The target is an HPr family phosphocarrier protein from Coprococcus catus: MISAQVTIHTPHGLHLRPAGELAEEALKYRCRVSLAHGDKEISAKSLLGILSLCIRQDTEITVVCDGMDEQEALEGMVQFIEHL

The starting binder is a nanobody (VHH): QVQLQESGGGLVQAGGSLRLSCAASGRTISNYDMGWFRQAPGTEREFVAAIILIYGRTYYADSVKGRFTISIDKAKNTVYLQMNSLKPEDTAVYYCAAVTVSRSEANTVYWGQGTQVTVSS

Structure prediction before any mutation:
């Protein structure tokens, strides 16, 4: 299990469009991919789960990857989020 | 696969209440994250409320927290949105959504057709 912190810079945070794109990216990986903020952690593979975090612009979140391709997943998710 | 049909919308005065229903068919809602979204004319669709059935947790947009309650009747395969203390700003088409959380399935959003809620001042 590995993790990294990233900041959400999209103008309206993780609203419907970026949340959907993020979930689609997470689905490329076989391991568990999670997003954490505060005391909450949810699957990055669920659009509704991502939206439930209510992430706004300039919020720092943690990407958590746990499984066989966790290294590739973390690198891919961090790069994807940085280019949203 | 899963089909969603909203009902219960209508015209209500500010301060009033409505209960929306989302009847599901084709699949049991037991294996889906379920939620409500809304869209006013000329705006992006926005998140309102969700229930994650596996964990039994509910989530709300800040604008509706304390006023709206999402709930489920598993026997009727139906999700509800109880809307209290309605404001003109709540005027929108309300959509039910379902998303499987299965690792092996595409993360497809299933949408209902929507139900209109209009709150007059």
């Amino acid at each position: 299990m590995i993790s990294a912190q990233v900041t959400i810079h999209t103008p309206h945070g993780l609203h419907l469009r970026p949340a959907g794109e993020l979930a689609e990216e997470a689905l490329k990986y076989r391991c568990r991919v999670s997003l954490a903020h505060g005391d909450k952690e949810i699957s990055a593979k669920s659009l509704l789960g991502i939206l439930s975090l209510c992430i706004r612009q300039d919020t720092e979140i943690t990407v958590v990857c746990d499984g066989m391709d966790e290294q590739e997943a973390l690198e891919g998710m961090v790069q994807f989020i940085e280019h949203l | 696969q899963v089909q969603l049909q909203e009902s219960g919308g209508g015209l209500v005065q500010a301060g009033g209440s409505l209960r929306l229903s989302c009847a599901a068919s084709g699949r049991t809602i037991s294996n889906y994250d379920m939620g409500w979204f809304r869209q006013a004319p000329g705006t992006e669709r926005e998140f309102v409320a969700a229930i994650i059935l596996i964990y039994g947790r509910t989530y709300y947009a800040d604008s509706v927290k304390g006023r709206f309650t999402i709930s489920i009747d598993k026997a009727k395969n139906t999700v509800y949105l109880q809307m209290n203390s309605l404001k003109p700003e709540d005027t929108a088409v309300y959509y039910c959504a379902a998303v499987t959380v299965s690792r092996s399935e595409a993360n497809t959003v299933y949408w209902g057709q929507g139900t209109q809620v209009t709150v007059s001042s």

The site spans the target's helical residues Leu16, Gly20, Ala23, Glu24, Leu27, Leu47, Leu48, Gly49, Leu51 and Ser52, its strand residues Lys40 and Ile42, and its loop residues His12, His15, Ser46 and Cys54. Numbering runs sequentially along each chain, without an antibody numbering scheme.

Every structure and verdict here comes from prediction, and no affinity has been measured. Each round mutates the current lead, initially the starting nanobody, and is judged against it. Mutations carry forward only when the lead is replaced.

## Round 1: positions 59 and 97

What happens when the binder takes Tyr59Arg and Ala97His together? Tyr59 in CDR2 rests against the target's Ser52, and Ala97 in CDR3 grazes its Leu48.

The pair is inferior by the score, and the variant cannot be placed reliably. Histidine may crowd Leu48, but neither mutation can be blamed individually.

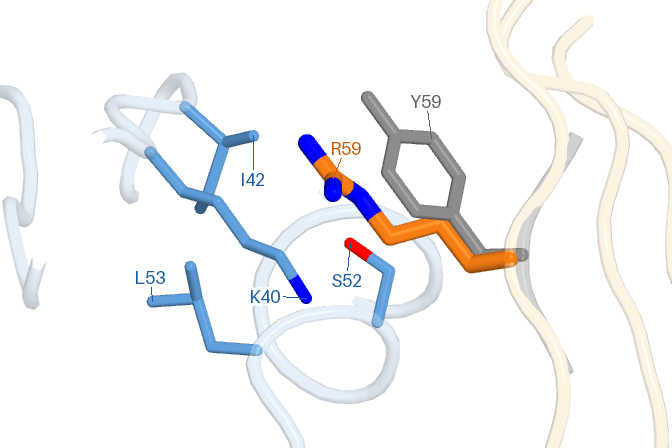
Tyr59Arg, overlaid on the earlier pose near Lys40, Ile42 and Ser52, with the old side chain gray, the new one orange and target residues blue. In every panel, a dashed line is a polar contact in that particular model; the text counts only contacts that most of the models share.

## Round 2: position 103

How does Arg103Asn fare? This CDR3 arginine hydrogen-bonds to the backbone of the target's Arg30 and lies near its similarly charged Lys45.

The mutation is predicted to be neutral and is not kept. Asn103 has no lasting target contact, so relief from repulsion may offset the lost bond.

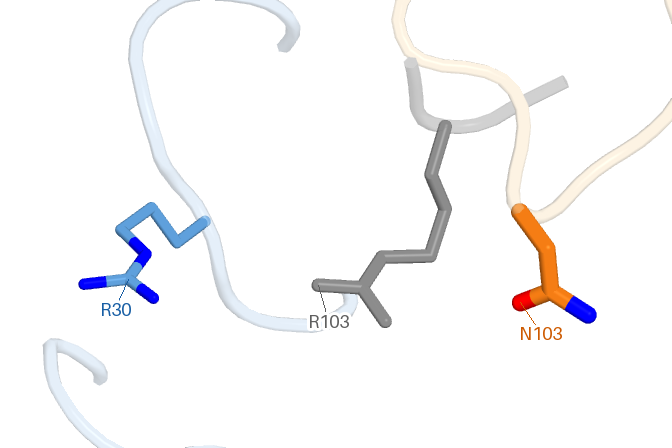
Arg103Asn with the target's Arg30.

## Round 3: position 33

What does Asp33Val do in CDR1? The aspartate hydrogen-bonds to the target's Ser46 and leans on its Leu48.

It is expected to reduce affinity, and no dependable pose emerges. Valine's side chain cannot hydrogen-bond, and its branched shape may fit poorly here.

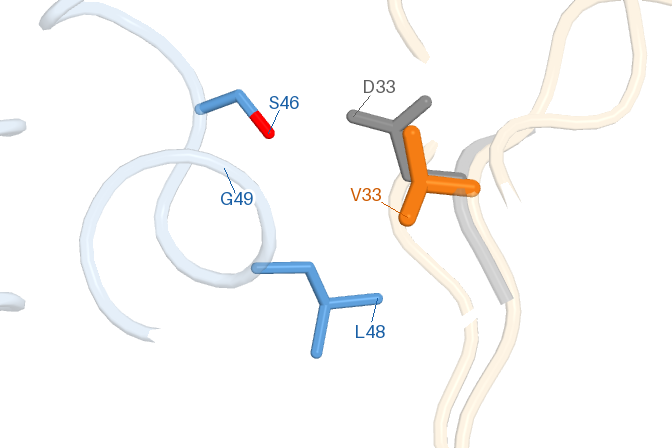
Asp33Val, overlaid on the earlier pose by the target's Ser46, Leu48 and Gly49.

## Round 4: position 107

How does CDR3 respond to Asn107Leu? The asparagine touches the target's Leu27 and hydrogen-bonds to the backbone of its Lys45.

The variant is far superior by the score and becomes the current lead. Leu107 lies against the target's Gly20, Ala23 and Glu24, and the pose shifts. The binder's Ala50 and Ile52 now reach Leu48 and its Tyr59 reaches Ile42, while its Arg45 leaves Leu16. Small glycine and alanine residues probably leave room on this helix for a nonpolar side chain to nestle in.

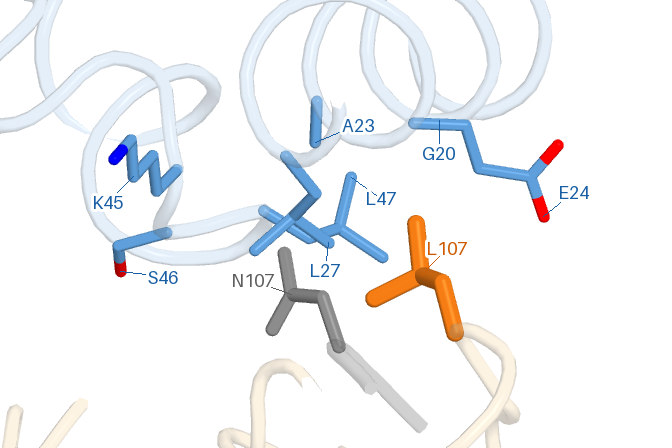
Asn107Leu with the target's Gly20, Ala23, Glu24, Leu27 and Lys45.

## Round 5: positions 33 and 107

What follows from Asp33Leu with Leu107Val? Asp33 bonds to the target's Ser46, while Leu107 covers its Gly20, Ala23 and Glu24.

Together they are predicted to be strongly deleterious, leaving the binding mode uncertain. Leucine cannot make the hydrogen bond and valine may fall short of the helix; either could be responsible.

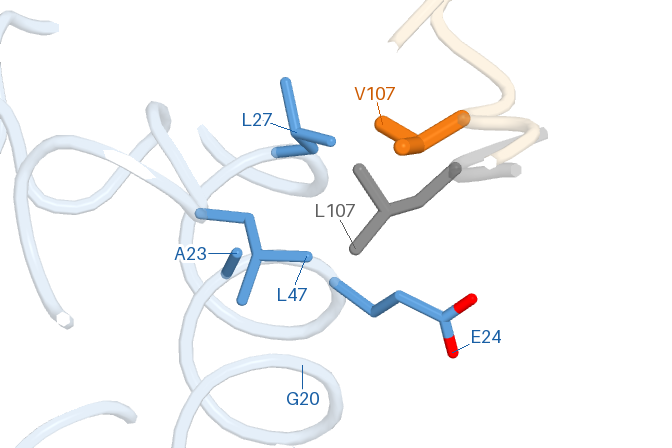
Leu107Val, overlaid on the earlier pose by the target's Gly20, Ala23 and Glu24.

## Round 6: positions 31 and 107

What about Asn31Asp with Leu107Asn? Asn31 in CDR1 has no consistent target contact, whereas Leu107 sits on the target's Gly20, Ala23 and Glu24.

Affinity is expected to fall sharply, and the model finds no convincing placement. Undoing round 4 is the likelier cause, although the added negative charge is not tested separately.

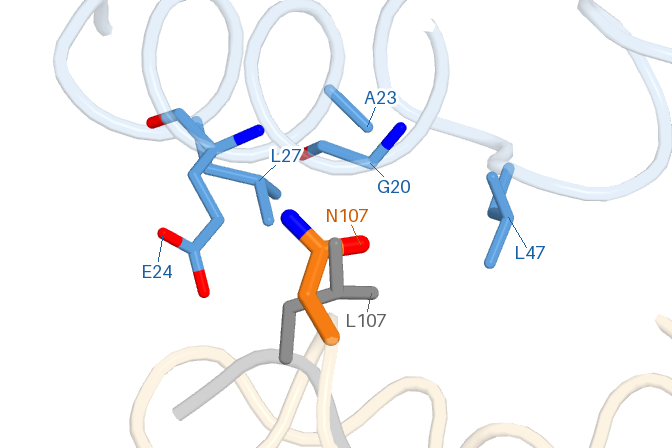
Leu107Asn, overlaid on the earlier pose by the target's Gly20, Ala23 and Glu24.

## Round 7: position 35

What is the effect of Gly35Ser? This CDR1 glycine only brushes the target's Leu48.

By the score, the variant is inferior. Ser35 does press against Leu48, but it may take up space the leucine needs, and it puts a hydroxyl beside a nonpolar group.

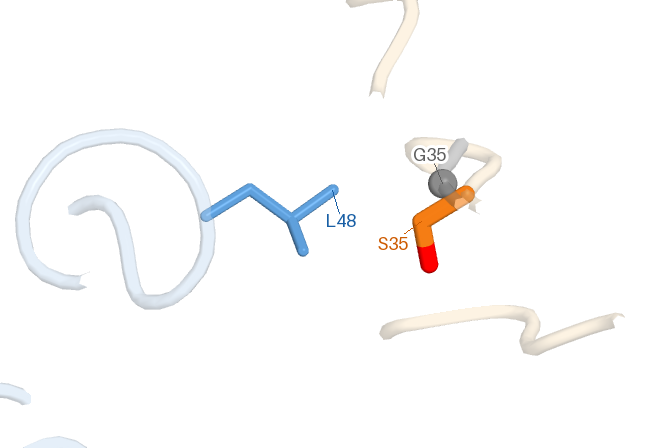
Gly35Ser with the target's Leu48.

## Round 8: positions 99 and 103

How do Val99Phe and Arg103Asn combine in CDR3? Val99 contacts the target's Leu47 and Leu48, and Arg103 now merely skims its Leu27 and Arg30.

The combination is expected to enhance affinity, and both mutations enter the current lead. Phe99 extends its contacts to Leu51, while Asn103 holds none steadily. In the binder's framework, Glu44 gains a hydrogen bond to His12, and Phe47 gains Leu48 and Cys54. A ring spanning three leucines is the plausible source, since Arg103Asn was neutral earlier, though this round does not separate the two.

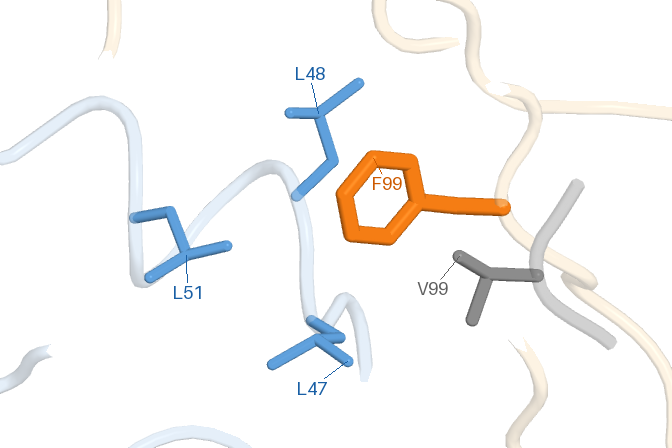
Val99Phe with the target's Leu47, Leu48 and Leu51.

## Round 9: position 59

What does Tyr59Arg do alone? The tyrosine now lies against the target's Ile42 and Ser52.

It is predicted to be deleterious. Arg59 keeps Ser52 but trades Ile42 for a hydrogen bond to the backbone of the target's Glu41. The binder's Arg57 also bonds to that backbone, its Asp62 forms a salt bridge with Lys40, and its Ile52 reaches Gly49. Perhaps exposed polar contacts, which compete with water, do not repay the lost packing.

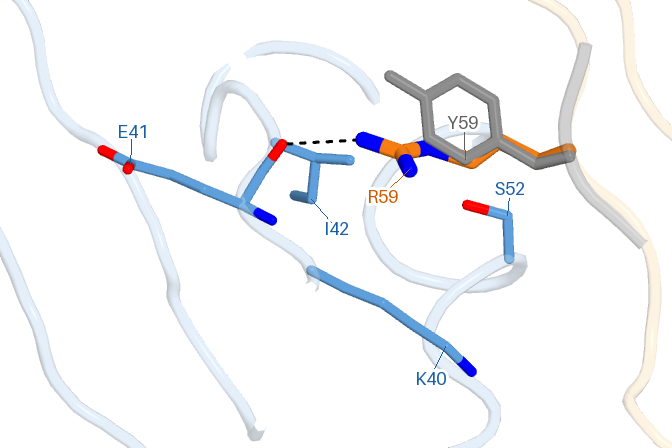
Tyr59Arg with the target's Lys40, Glu41, Ile42 and Ser52.

## Round 10: position 50

How does Ala50Phe play out in CDR2? The alanine's methyl group touches the target's Leu48.

The variant is far inferior by the score and lacks a trustworthy pose. A ring probably overfills the space, however well its chemistry suits leucine.

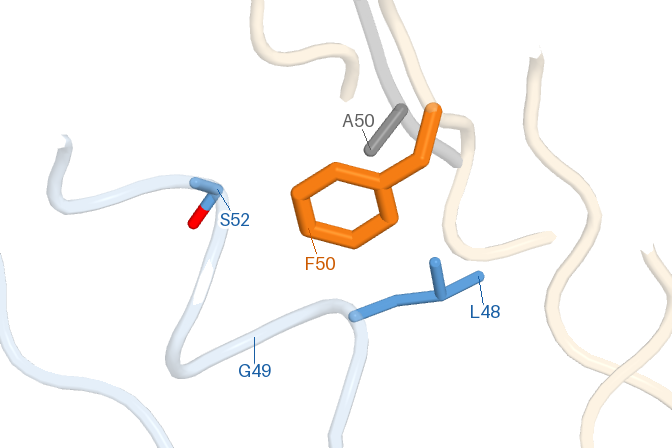
Ala50Phe with the target's Leu48, Gly49 and Ser52.

## Round 11: position 35

What comes of Gly35Ala? The glycine still makes only glancing contact with the target's Leu48.

A large reduction in affinity is expected. Ala35 meets Leu48, and the binder's Asp33 loses its bond to Ser46. Because a plain methyl also costs, crowding or altered backbone geometry seems a better explanation than polarity. The contacts do not establish why alanine fares worse than serine.

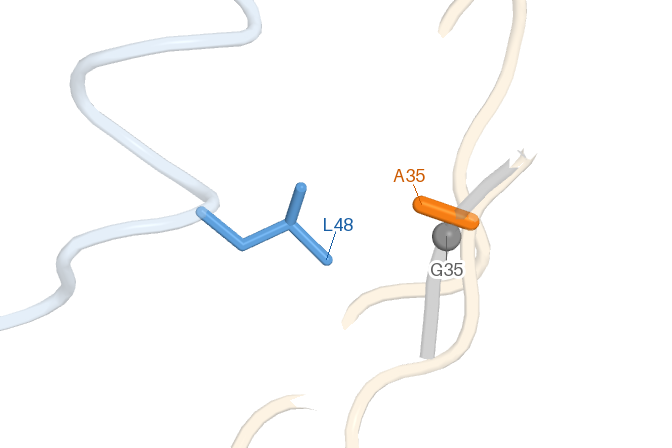
Gly35Ala with the target's Leu48.

## Round 12: positions 52 and 59

How does CDR2 take Ile52Phe together with Tyr59Arg? Ile52 touches the target's Leu48, and Tyr59 its Ile42 and Ser52.

This pair is predicted to be beneficial, and the current lead adopts both. Phe52 covers Leu48 and Gly49, and Arg59 retains Ile42 and Ser52. The gain comes despite lost hydrogen bonds from the binder's Asp33 to Ser46 and Glu44 to His12, and its Tyr55 leaving Ile42.

Tyr59Arg alone set the same lead back in round 9, so Phe52 makes the difference. Its flat ring probably benefits from the open surface over Gly49.

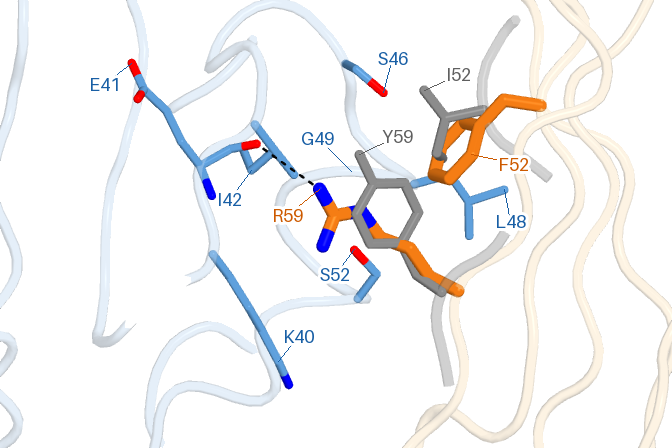
Ile52Phe and Tyr59Arg with the target's Ile42, Leu48, Gly49 and Ser52.

## Round 13: position 35

What does Gly35His bring? The glycine remains at the edge of contact with the target's Leu48.

The prediction is strongly deleterious, with no secure placement of the binder. Like serine and alanine, histidine presumably intrudes on space best left empty.

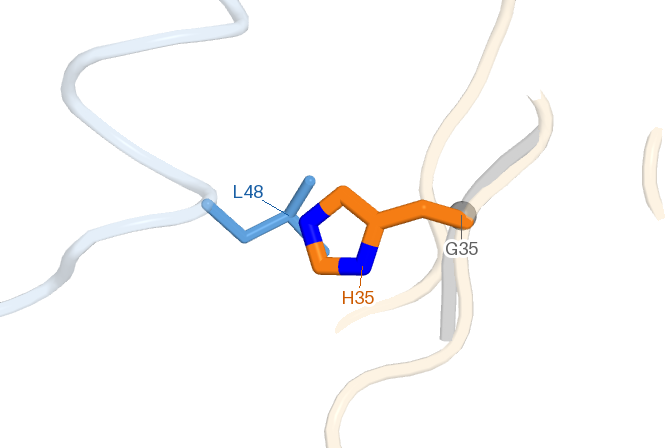
Gly35His, overlaid on the earlier pose by the target's Leu48.

## Round 14: position 109

What results from Val109Ala? This CDR3 valine lightly touches the target's Leu16 and Leu47.

The score is essentially unchanged, so the current lead stays. Ala109 has no persistent contact, and the binder's Glu44 regains its bond to His12. The valine appears to contribute little.

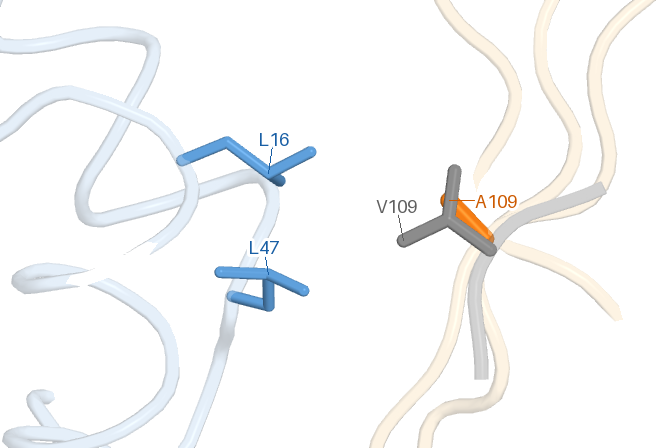
Val109Ala with the target's Leu16 and Leu47.

## Round 15: positions 99 and 107

What if Phe99Val and Leu107Asn restore two starting residues? Phe99 spans the target's Leu47, Leu48 and Leu51, and Leu107 now rests on its Ala23, Glu24 and Leu27.

The double reversion is expected to reduce affinity. Val99 keeps only Leu48. Asn107 leaves its helix contacts to touch Leu47 and hydrogen-bond to the backbone of Lys45 and Leu47. Those bonds apparently do not make up for the nonpolar contact surrendered across both positions.

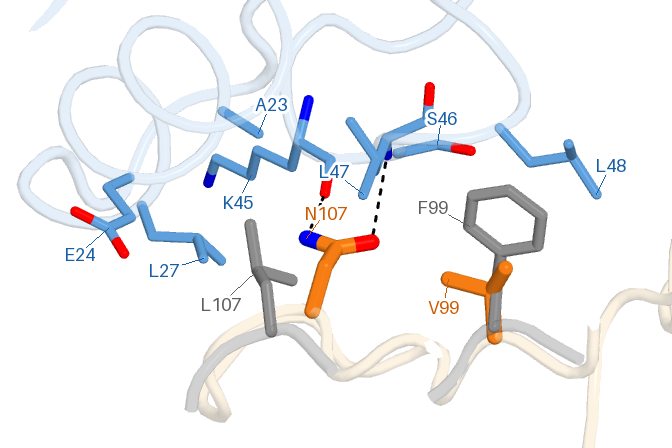
Phe99Val and Leu107Asn with the target's Ala23, Glu24, Leu27, Lys45, Leu47 and Leu48.

## Round 16: positions 34 and 59

How do Met34Phe and Arg59Phe perform? Met34 in CDR1 scarcely meets the target's Leu48, and Arg59 lies along its Ile42 and Ser52.

The result is inferior by the score. Phe59 adds contact with Lys40 and Phe34 stays marginal, while the binder's Asp33 and Phe47 both lose Leu48. Position 34 usually points into a nanobody's core, so a ring there might disturb its neighbours, but the two effects are not separated.

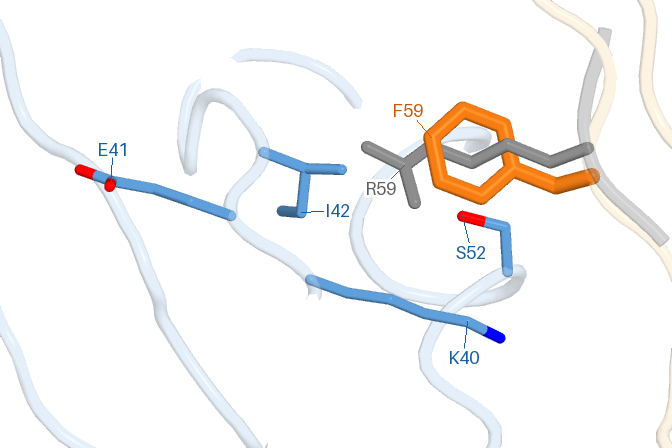
Arg59Phe with the target's Lys40, Glu41, Ile42 and Ser52.

## Round 17: position 99

What does Phe99Val do by itself? The ring contacts the target's Leu47, Leu48 and Leu51.

It is predicted to be severely deleterious. Val99 holds the first two leucines but misses Leu51. The binder's Phe47 loses Leu48, while its Val109 gains Leu16. This supports the ring's reach as the source of the gain in round 8. The drop exceeds that of round 15, which warns against treating the effects at 99 and 107 as additive.

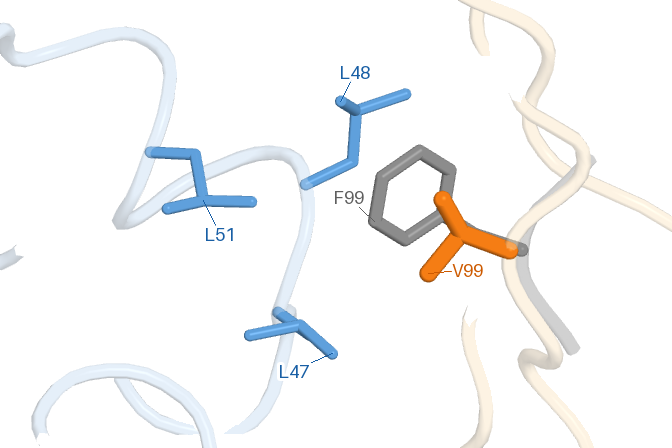
Phe99Val with the target's Leu47, Leu48 and Leu51.

## Round 18: position 52

How does Phe52Leu compare? The phenylalanine lies over the target's Leu48 and Gly49.

Lower affinity is expected. Leu52 touches the same two residues, and the binder's Asp33 recovers its bond to Ser46, but its Phe47 loses Leu51. A flat ring may fit this surface better than a branched side chain, as the comparison with isoleucine also suggests.

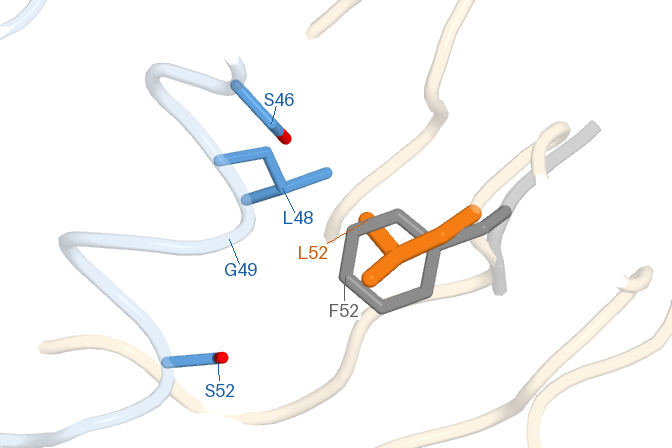
Phe52Leu with the target's Ser46, Leu48, Gly49 and Ser52.

## Round 19: position 99

What changes with Phe99Tyr? The existing ring sits among the target's Leu47, Leu48 and Leu51.

By the score the variant is far inferior, and its pose is unresolved. The added hydroxyl may be too bulky, or may be buried among leucines without a hydrogen-bonding partner.

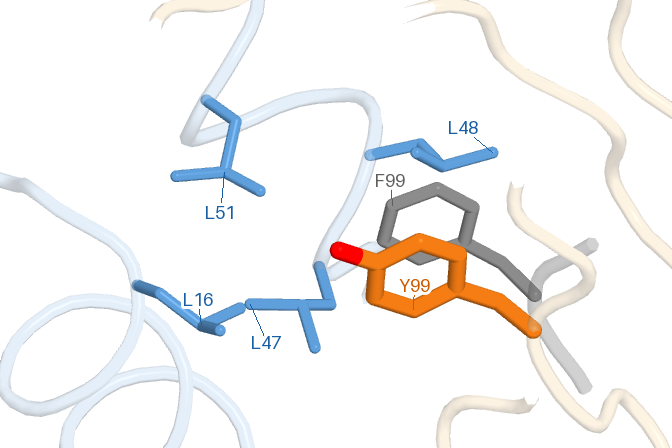
Phe99Tyr with the target's Leu16, Leu47, Leu48 and Leu51.

## The resulting design

The best design overall comes from round 12 and carries Ile52Phe, Tyr59Arg, Val99Phe, Arg103Asn and Asn107Leu. It is far superior to the start by the score, with moderate confidence in its predicted interface.

Its sequence is: QVQLQESGGGLVQAGGSLRLSCAASGRTISNYDMGWFRQAPGTEREFVAAIFLIYGRTRYADSVKGRFTISIDKAKNTVYLQMNSLKPEDTAVYYCAAFTVSNSEALTVYWGQGTQVTVSS

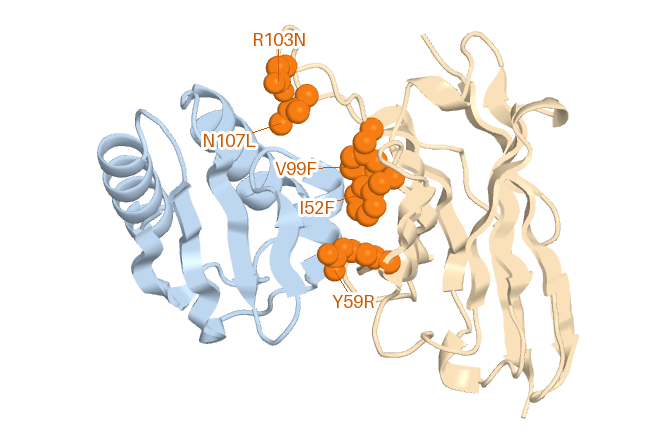
The final complex, with the target pale blue, the binder pale orange and side chains that differ from the start as orange spheres.

## What this target wants

The predictions favor a close nonpolar fit around the target's Leu47, Leu48 and Leu51. The binder's Phe99 spans all three, joined on Leu48 and Leu51 by framework Phe37 and Phe47. Phe52 lays a ring over Leu48 and Gly49, and Leu107 covers the helix at Ala23, Glu24 and Leu27. At the rim, the binder's Asp62 pairs with Lys40 and its Glu44 touches His12 and His15, though neither is tested by mutation.

The predictions also favor leaving room for Leu48, with glycine at binder position 35 and alanine at 50. Aspartate is preferred to valine at 33, although its bond to Ser46 proves dispensable. Arg59 lies on Ile42 and Ser52 but shows no benefit of its own, and positions 103 and 109 tolerate the smaller residues tried.

The changes to avoid, on this computed evidence, are added bulk at 35 or 50, valine or tyrosine at 99, and giving up the ring at 52 or the leucine at 107. Extra hydrogen bonds are not predicted to make up for poorer packing at this site.